A binder for this site on HxlR, an HTH-type transcriptional activator from Paenibacillus, has a mixed surface to cover. Leucine, valine and alanine side chains run along one target helix, bordered by lysines, glutamines and acidic residues. The binder must shield the nonpolar part from water without stranding the polar groups around it.

Target sequence: MDSTMASCGDNTALARSVLKILEGKWTFHVLAQLSKKQPLRFNELRRQLGNMNTKGLTDTLRHLEKNEIIDREVFPTVPVSVQYSLTPKGLEMLVVLAAMKQWGQKWLS

Starting design, a 75-residue minibinder: PPPKYIQRAEDTLEIVEKQLKDPNMNKDTAEMFYNQVKNAAEYVKKYAKKENKEIAEELEKKFKELEEKLKKKMQ

Predicted complex (target, then binder):
Amino acid sequence: MDSTMASCGDNTALARSVLKILEGKWTFHVLAQLSKKQPLRFNELRRQLGNMNTKGLTDTLRHLEKNEIIDREVFPTVPVSVQYSLTPKGLEMLVVLAAMKQWGQKWLS
Amino acid sequence: PPPKYIQRAEDTLEIVEKQLKDPNMNKDTAEMFYNQVKNAAEYVKKYAKKENKEIAEELEKKFKELEEKLKKKMQ
Repeated sequence: MDSTMASCGDNTALARSVLKILEGKWTFHVLAQLSKKQPLRFNELRRQLGNMNTKGLTDTLRHLEKNEIIDREVFPTVPVSVQYSLTPKGLEMLVVLAAMKQWGQKWLS
Repeated sequence: PPPKYIQRAEDTLEIVEKQLKDPNMNKDTAEMFYNQVKNAAEYVKKYAKKENKEIAEELEKKFKELEEKLKKKMQ
């Protein structure tokens, strides 16, 4: 079901849109790492995520940036550095992640 | 406009203060915000330029207060 689909269940459309933002193999892991420490550079994130391939991480960061969950900042260092941090929208998403973790701990562990 | 690291610290302060009004904040949420507040305080301390020293010190003081409140919820 596409998030653009209109239905009598408009509440489910918003929930589906949130799930679409959180889709992806690495999305939760990236958000979890930024919740622990930010800003982080690309290679810092990659190291913390283990042997994650570069394309997978790049795609995940672009997805989160497109949805305004993270911000990408370029610094005029030598060499030029790029860092990622949570936006205000991303900071509030941490409450959702914590609730999901709590639910999972109760029912799935 | 203030530098991004100051804006980011102010956003963190505002959001964490708002979330601390929830008496039912679970400890996973408290831990995530504790890490955010601690990181924001360390970043501001490390990178604050002289022209921003006064606001950086005010932010660090507020962050220390939030750290203590969040620690209580993390027990």

The structures and binding effects described here are all computed, with none measured.

The binder meets the target with two helices. The first runs from target Asp71 and Glu73 past Pro88, Leu91 and Val95. The second reaches from target Lys101, Ala98 and Leu94 to the stretch between Ser35 and Pro39. Each variant is built on the running best and compared with it.

## Variant 1: positions 26 and 29

Asn26Asp + Thr29Phe is predicted to destabilize the complex severely. In the loop between the binder's helices, Asn26 hydrogen-bonds to target Gln102, whereas aspartate only grazes it. Phe29 rests against target Val95 and Ala98, which threonine scarcely reaches, but binder Met32 loses its contact with Ala98. The ring may crowd its neighbours, or the lost hydrogen bond may matter more. The starting design stays.

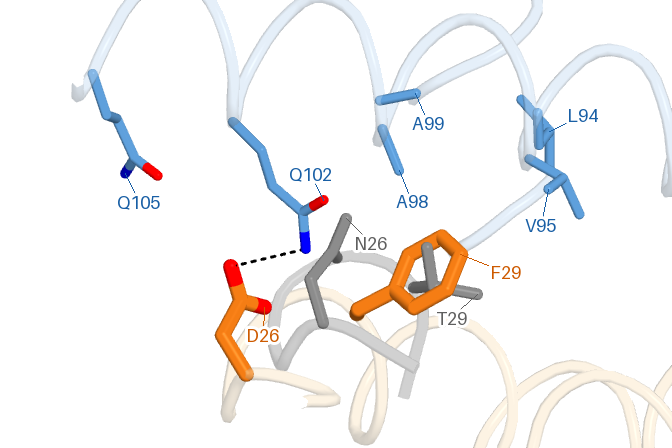
Asn26Asp + Thr29Phe near target Val95, Ala98 and Gln102, with old side chains in gray, new ones in orange and target residues in blue. Here and below, any dashes link polar atoms that lie close in one sampled model; a bond that most other predictions lack is treated as absent in the text.

## Variant 2: position 28

Asp28Ile is predicted to stabilize the complex. Aspartate, near the start of the second helix, forms a salt bridge with target Lys101 and lies against Ala98. Isoleucine gives up the charge pair but still touches both residues, and adds target Gln102. An exposed salt bridge competes with water, so covering the alanine and the carbon stems of these long side chains may be worth more. This becomes the running best.

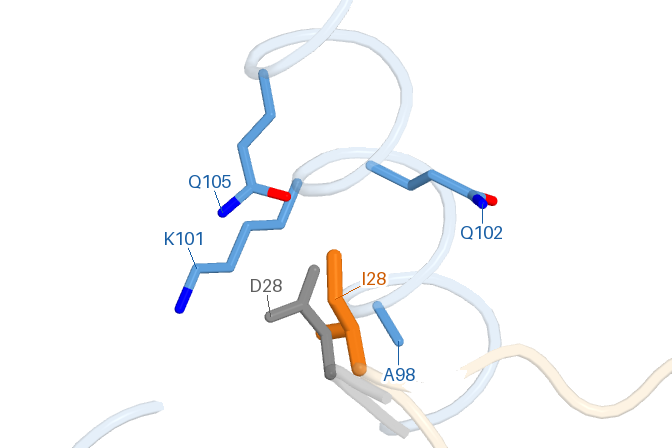
Asp28Ile beside target Ala98, Lys101 and Gln102.

## Variant 3: position 18

Lys18Arg is neutral in the prediction. Both side chains extend from the first helix to form a salt bridge with target Glu92, so either positive group seems able to do the job. Lysine stays.

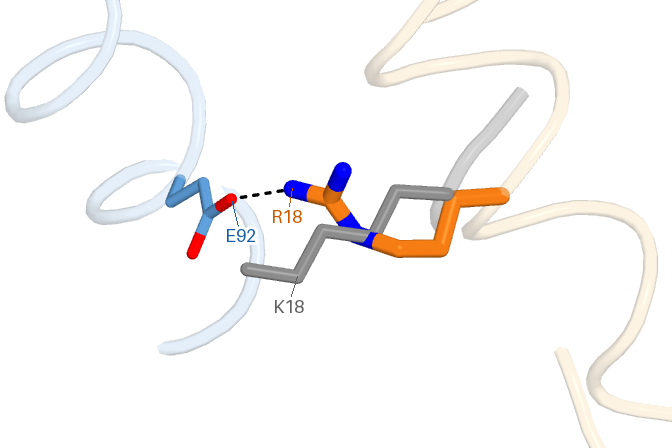
Lys18Arg with target Glu92.

## Variant 4: positions 12 and 35

Thr12Ser + Asn35His comes out behind in the prediction. Serine, like threonine, only brushes target Leu91 from the first helix. Histidine, on the second, skims target Ser35 and Lys36, adding little to asparagine's faint contact with Ser35. Elsewhere, binder Lys18 loses its salt bridge to target Glu92. That could contribute, but the local contacts offer no clear explanation. The pair is dropped.

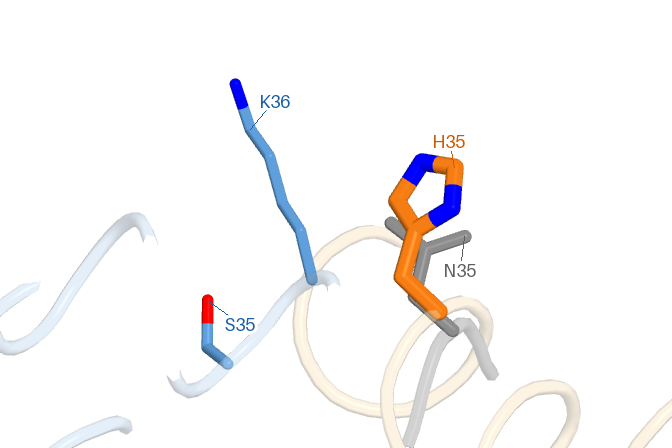
Asn35His next to target Ser35 and Lys36.

## Variant 5: positions 11 and 43

Asp11Phe + Tyr43Phe leaves predicted binding about where it was. On the first helix, Asp11 touches only target Pro88, while phenylalanine spreads over Thr87, Pro88 and Leu91. Binder position 43 meets target Pro39 with or without its hydroxyl. The wider coverage at 11 may be offset by the second substitution, or by binder Gln19 slipping away from target Val95. Neither substitution is kept here.

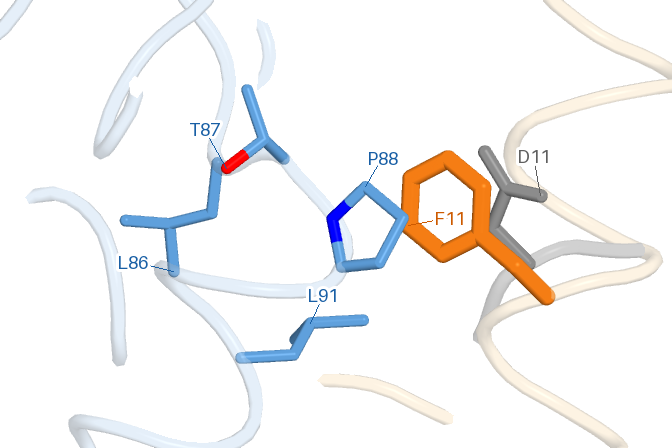
Asp11Phe beside target Thr87, Pro88 and Leu91.

## Variant 6: positions 15 and 18

For Ile15Phe + Lys18Tyr, the predicted effect is strongly negative. Ile15 sits among target Pro88, Leu91 and Glu92, and phenylalanine, despite its size, loses Pro88. Tyr18 gives up the salt bridge to target Glu92 and finds no lasting partner, while binder Gln19 loses target Val95. A poorly fitting ring and a missing charge pair are both plausible causes. The running best is unchanged.

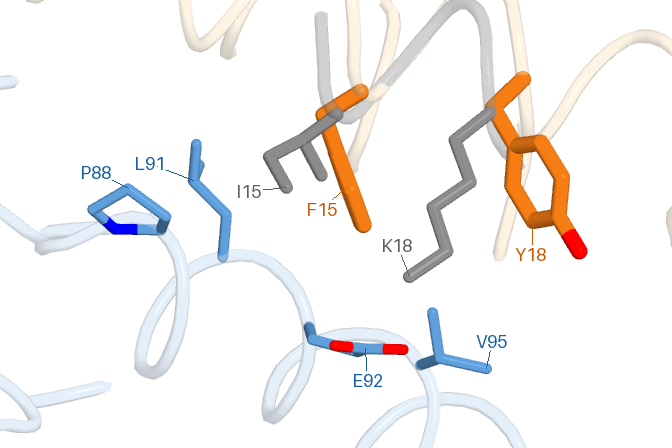
Ile15Phe + Lys18Tyr near target Pro88, Leu91 and Glu92.

## Variant 7: positions 29 and 36

Thr29Val + Gln36Thr is predicted to be neutral. Valine firms up position 29's light contact with target Ala98. Further along the second helix, Gln36 hydrogen-bonds to target Gln38 and the backbone of Leu34 and Ser35, and leans on Leu91 and Leu94. Threonine bonds only to the Ser35 backbone. Glutamine's network therefore looks replaceable, although Val29 could be compensating. The pair is not carried forward.

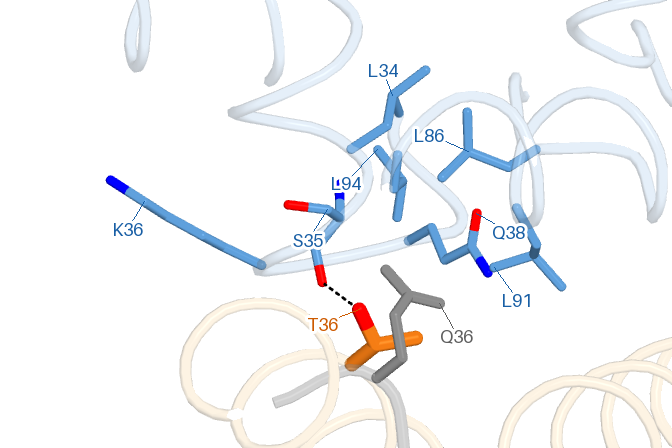
Gln36Thr among target Leu34, Ser35, Gln38, Leu91 and Leu94.

## Variant 8: positions 19 and 28

Gln19Tyr + Ile28Thr draws level with the running best in the prediction. Tyrosine keeps glutamine's contact with target Val95 and adds a hydrogen bond to Glu92. The smaller Thr28 holds target Ala98 and Lys101 but no longer reaches Gln102. A gain and a loss may be cancelling, or both may be minor. Gln19 and Ile28 remain.

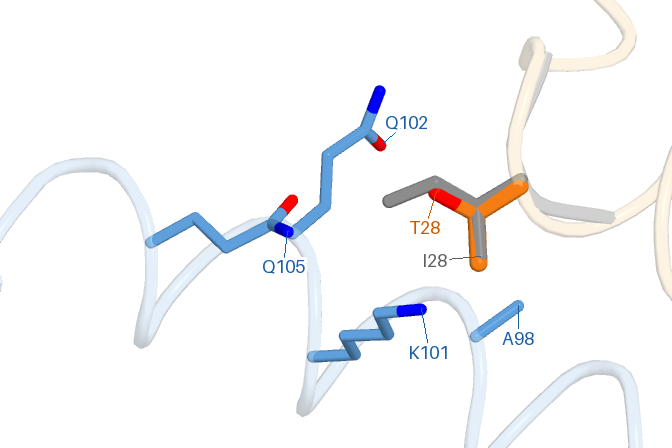
Ile28Thr beside target Ala98, Lys101 and Gln102.

## Variant 9: position 8

Arg8Phe is predicted to be deleterious. Early in the first helix, arginine touches target Pro39 and forms a salt bridge with Glu73. Phenylalanine lies against target Gln38, Pro39 and Ser85 but cannot pair with the acid. In contrast to position 28, trading charge for nonpolar contact does not pay, perhaps because these surroundings are largely polar. Arginine stays.

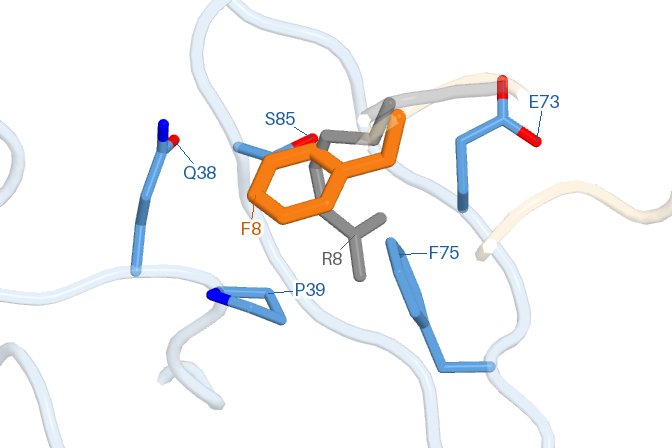
Arg8Phe near target Gln38, Pro39, Glu73 and Ser85.

## Variant 10: position 19

With Gln19Val, the predicted effect is negligible. Both side chains contact target Val95, and binder Phe33 picks up target Leu94. Position 19 seems to need no amide, and making it nonpolar brings no evident advantage. Glutamine is retained.

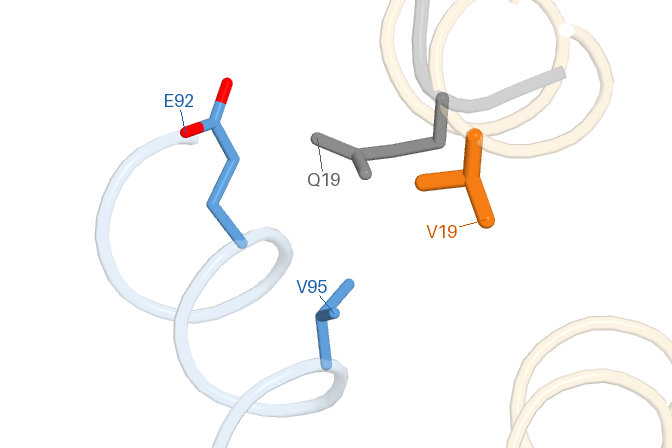
Gln19Val near target Glu92 and Val95.

## Variant 11: position 26

Asn26Glu is predicted to destabilize the complex. Glutamate lies against target Gln102 and hydrogen-bonds to it just as asparagine does, so the contacts do not explain the drop. With the aspartate in variant 1, it hints that this loop position prefers a neutral amide to an acid, which is costlier to strip of water. Asn26 stays.

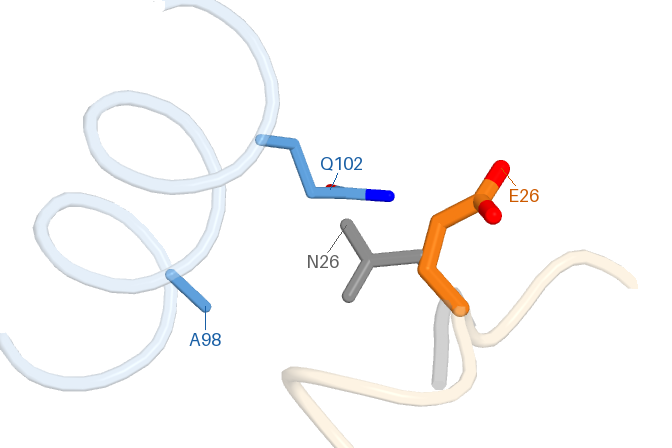
Asn26Glu beside target Ala98 and Gln102.

## Variant 12: positions 32 and 48

The predicted effect of Met32Ile + Ala48Val is negative. Isoleucine, on the second helix, covers target Leu94 and Ala98 as methionine does. Position 48, in a binder loop, stays clear of the target with either side chain. Binder Asn39 loses a hydrogen bond to the target Gln38 backbone, while binder Tyr43 and Tyr47 gain target Phe75. These shifts do not reveal which substitution is responsible, and the pair is set aside.

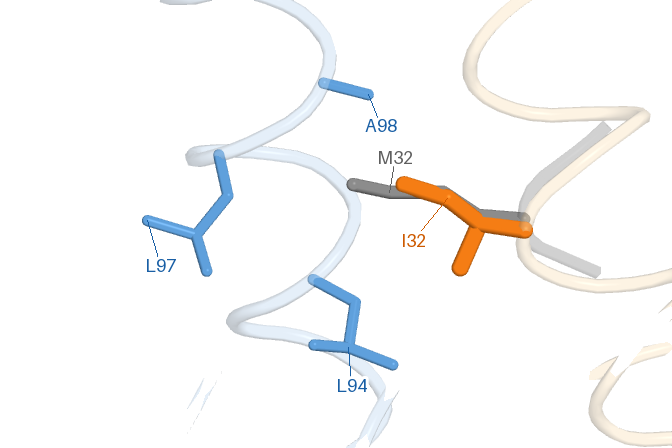
Met32Ile next to target Leu94, Leu97 and Ala98.

## Variant 13: positions 35 and 36

Asn35Asp + Gln36Val comes out ahead in the prediction. Asp35 settles against target Lys36, where opposite charges may help, although no salt bridge appears. Val36 sheds glutamine's side-chain hydrogen bonds and fits against target Ser35 and Leu91, with its own backbone bonding to that of Ser35. A compact nonpolar group may let the two chains sit snugly without burying an amide. Credit belongs to the pair, which enters the running best.

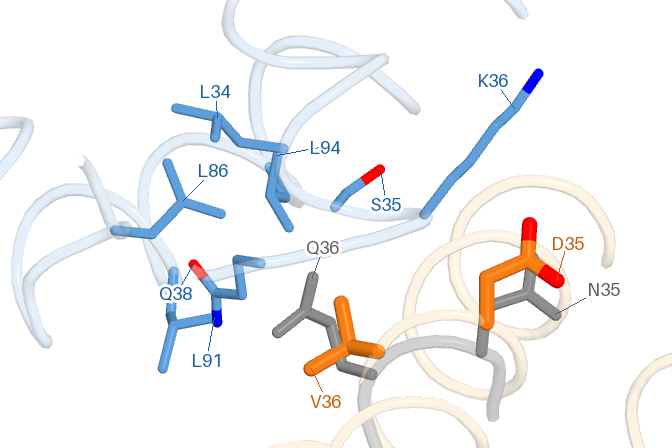
Asn35Asp + Gln36Val near target Ser35, Lys36 and Leu91.

## Variant 14: positions 4 and 8

Lys4Pro + Arg8Lys is predicted to be deleterious. Lys4 forms a salt bridge with target Asp71 and touches Glu73, and proline does neither. Lys8 takes over Asp71 and hydrogen-bonds to target Ser85 and the Leu86 backbone, but abandons arginine's bridge to Glu73. A single positive side chain probably serves this acidic patch less well than the original pair. Lys4 and Arg8 are retained.

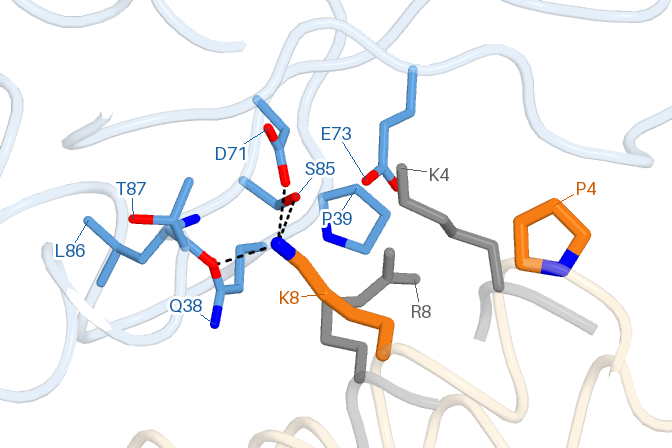
Lys4Pro + Arg8Lys near target Asp71, Glu73, Ser85 and Leu86.

## Variant 15: positions 35 and 36

Asp35Thr + Val36Gln falls behind in the prediction. Threonine keeps the contact with target Lys36 but has no charge to complement it. Glutamine recovers its hydrogen bonds to target Leu34, Ser35 and Gln38, while the backbone-to-backbone bond with Ser35 disappears. A richer hydrogen-bond network is evidently no guarantee of better predicted binding. Asp35 and Val36 stay, their separate contributions still unresolved.

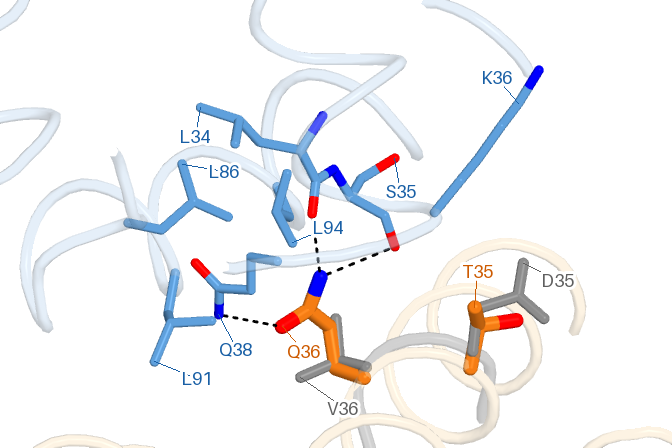
Asp35Thr + Val36Gln near target Leu34, Ser35, Lys36 and Gln38.

## Variant 16: position 38

Lys38Ile makes no appreciable difference to predicted binding. Neither side chain engages the target from this spot on the second helix, so the added nonpolar surface has nothing there to cover. Binder Arg8 loses contact with target Pro39 and Ser85 at no apparent cost. Lysine remains.

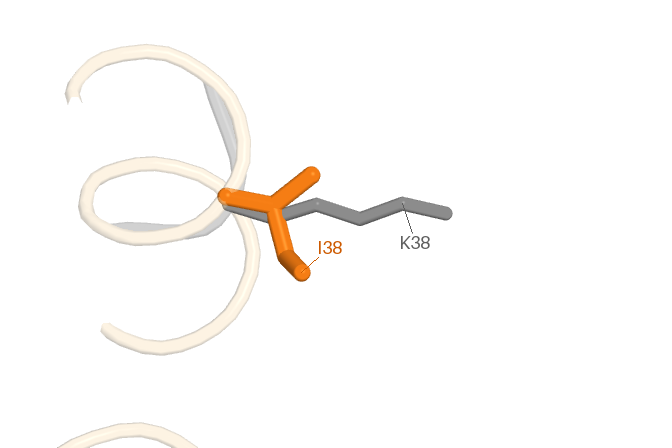
Lys38Ile, with no target residue close enough to be drawn.

## Variant 17: positions 11 and 32

Asp11Phe + Met32Ile is predicted to be beneficial. Phenylalanine again extends the contact from target Pro88 to Thr87 and Leu91, while isoleucine keeps Leu94 and Ala98. Binder Thr12 now meets target Leu91, and binder Arg8 hydrogen-bonds to target Ser85. Fuller burial around Leu91 is a plausible reason. Yet each substitution appeared earlier without a gain, with another partner and before positions 35 and 36 changed, so neither earns the credit alone. Both join the running best.

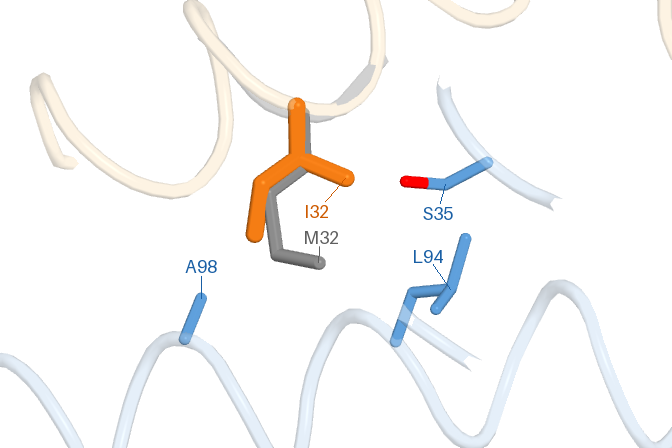
Met32Ile near target Ser35, Leu94 and Ala98.

## Variant 18: position 12

Thr12Met is predicted to destabilize the complex sharply. Methionine touches target Leu91 just as threonine does, but the neighbouring binder Phe11 loses target Thr87. The longer side chain may not fit the available space, pushing the first helix out of position. Threonine stays.

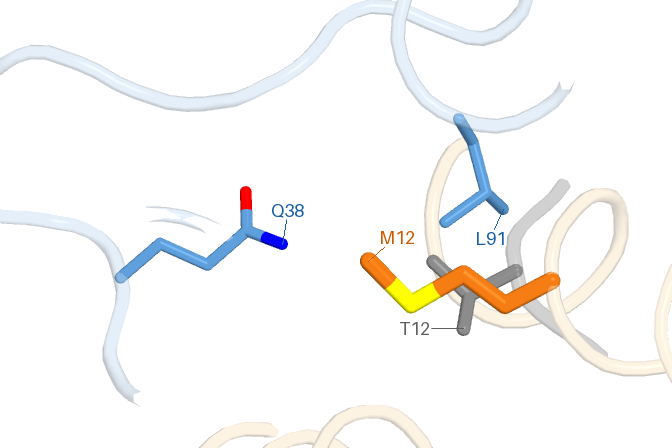
Thr12Met beside target Gln38 and Leu91.

## Variant 19: positions 11 and 32

For Phe11Met + Ile32His, the predicted effect is negative. Methionine keeps target Pro88 but lets go of Thr87 and Leu91. Histidine keeps target Leu94, loses Ala98 and brings a polar ring to a nonpolar surface. Binder Gln19 also parts from target Val95. Thinner coverage of the target helix probably accounts for the loss, and the pair is dropped.

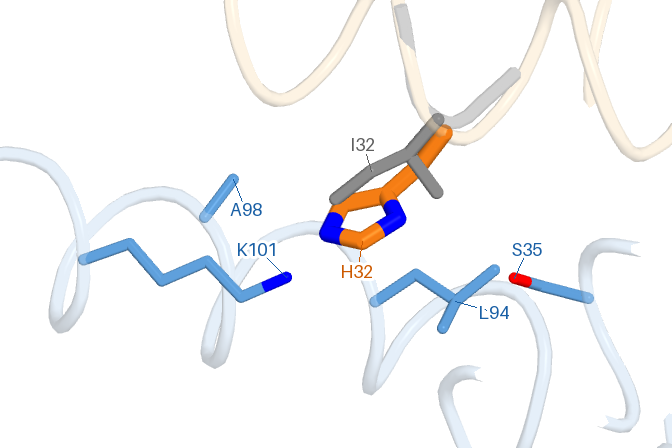
Ile32His near target Leu94, Ala98 and Lys101.

## The overall best

Variant 17 is the best design overall. It carries Asp11Phe + Asp28Ile + Met32Ile + Asn35Asp + Gln36Val and comes out far ahead of the starting design in the prediction, with a confidently modelled interface.

Final sequence: PPPKYIQRAEFTLEIVEKQLKDPNMNKITAEIFYDVVKNAAEYVKKYAKKENKEIAEELEKKFKELEEKLKKKMQ

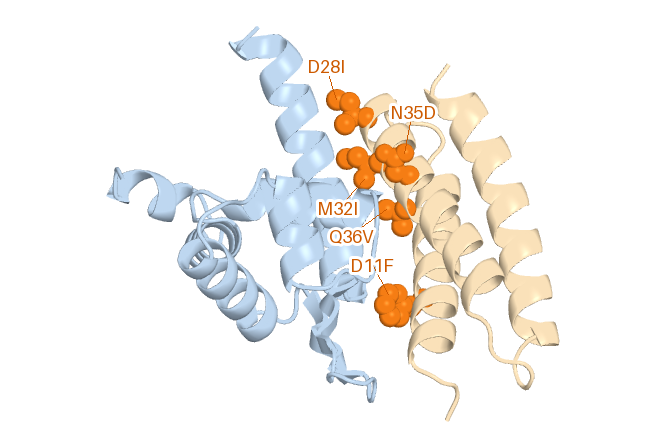
The whole final complex, with the target in pale blue, the binder in pale orange and side chains that differ from the start as orange spheres.

## What this target wants

The predictions favor close-fitting nonpolar cover along the target helix from Pro88 to Ala98. Binder Phe11 and Ile15 cover the Pro88 and Leu91 end, Ile32 and Phe33 take Leu94, Val95 and Ala98, and Ile28 continues onto Lys101 and Gln102. Compact Val36 fits against target Ser35 and Leu91, favored in combination with Asp35. Of the retained substitutions, only Asp28Ile shows its predicted benefit in isolation.

At the edges, the predictions favor polar side chains matched to their partners: positive binder Lys4 and Arg8 toward target Asp71, Glu73 and Ser85, and neutral binder Asn26 against target Gln102. Binder position 18 accepts lysine or arginine, while 19 and 38 tolerate nonpolar replacements without gain.

They argue against acids at binder position 26, stripping positive charge from the start of the first helix, and adding bulk where space seems limited. Methionine at 12 is the clearest warning, and phenylalanine at 15 or 29 is suspect, though each was tried only in a pair. Nonpolar side chains appear to help when they suit the shape of the target surface and leave their neighbours' contacts intact.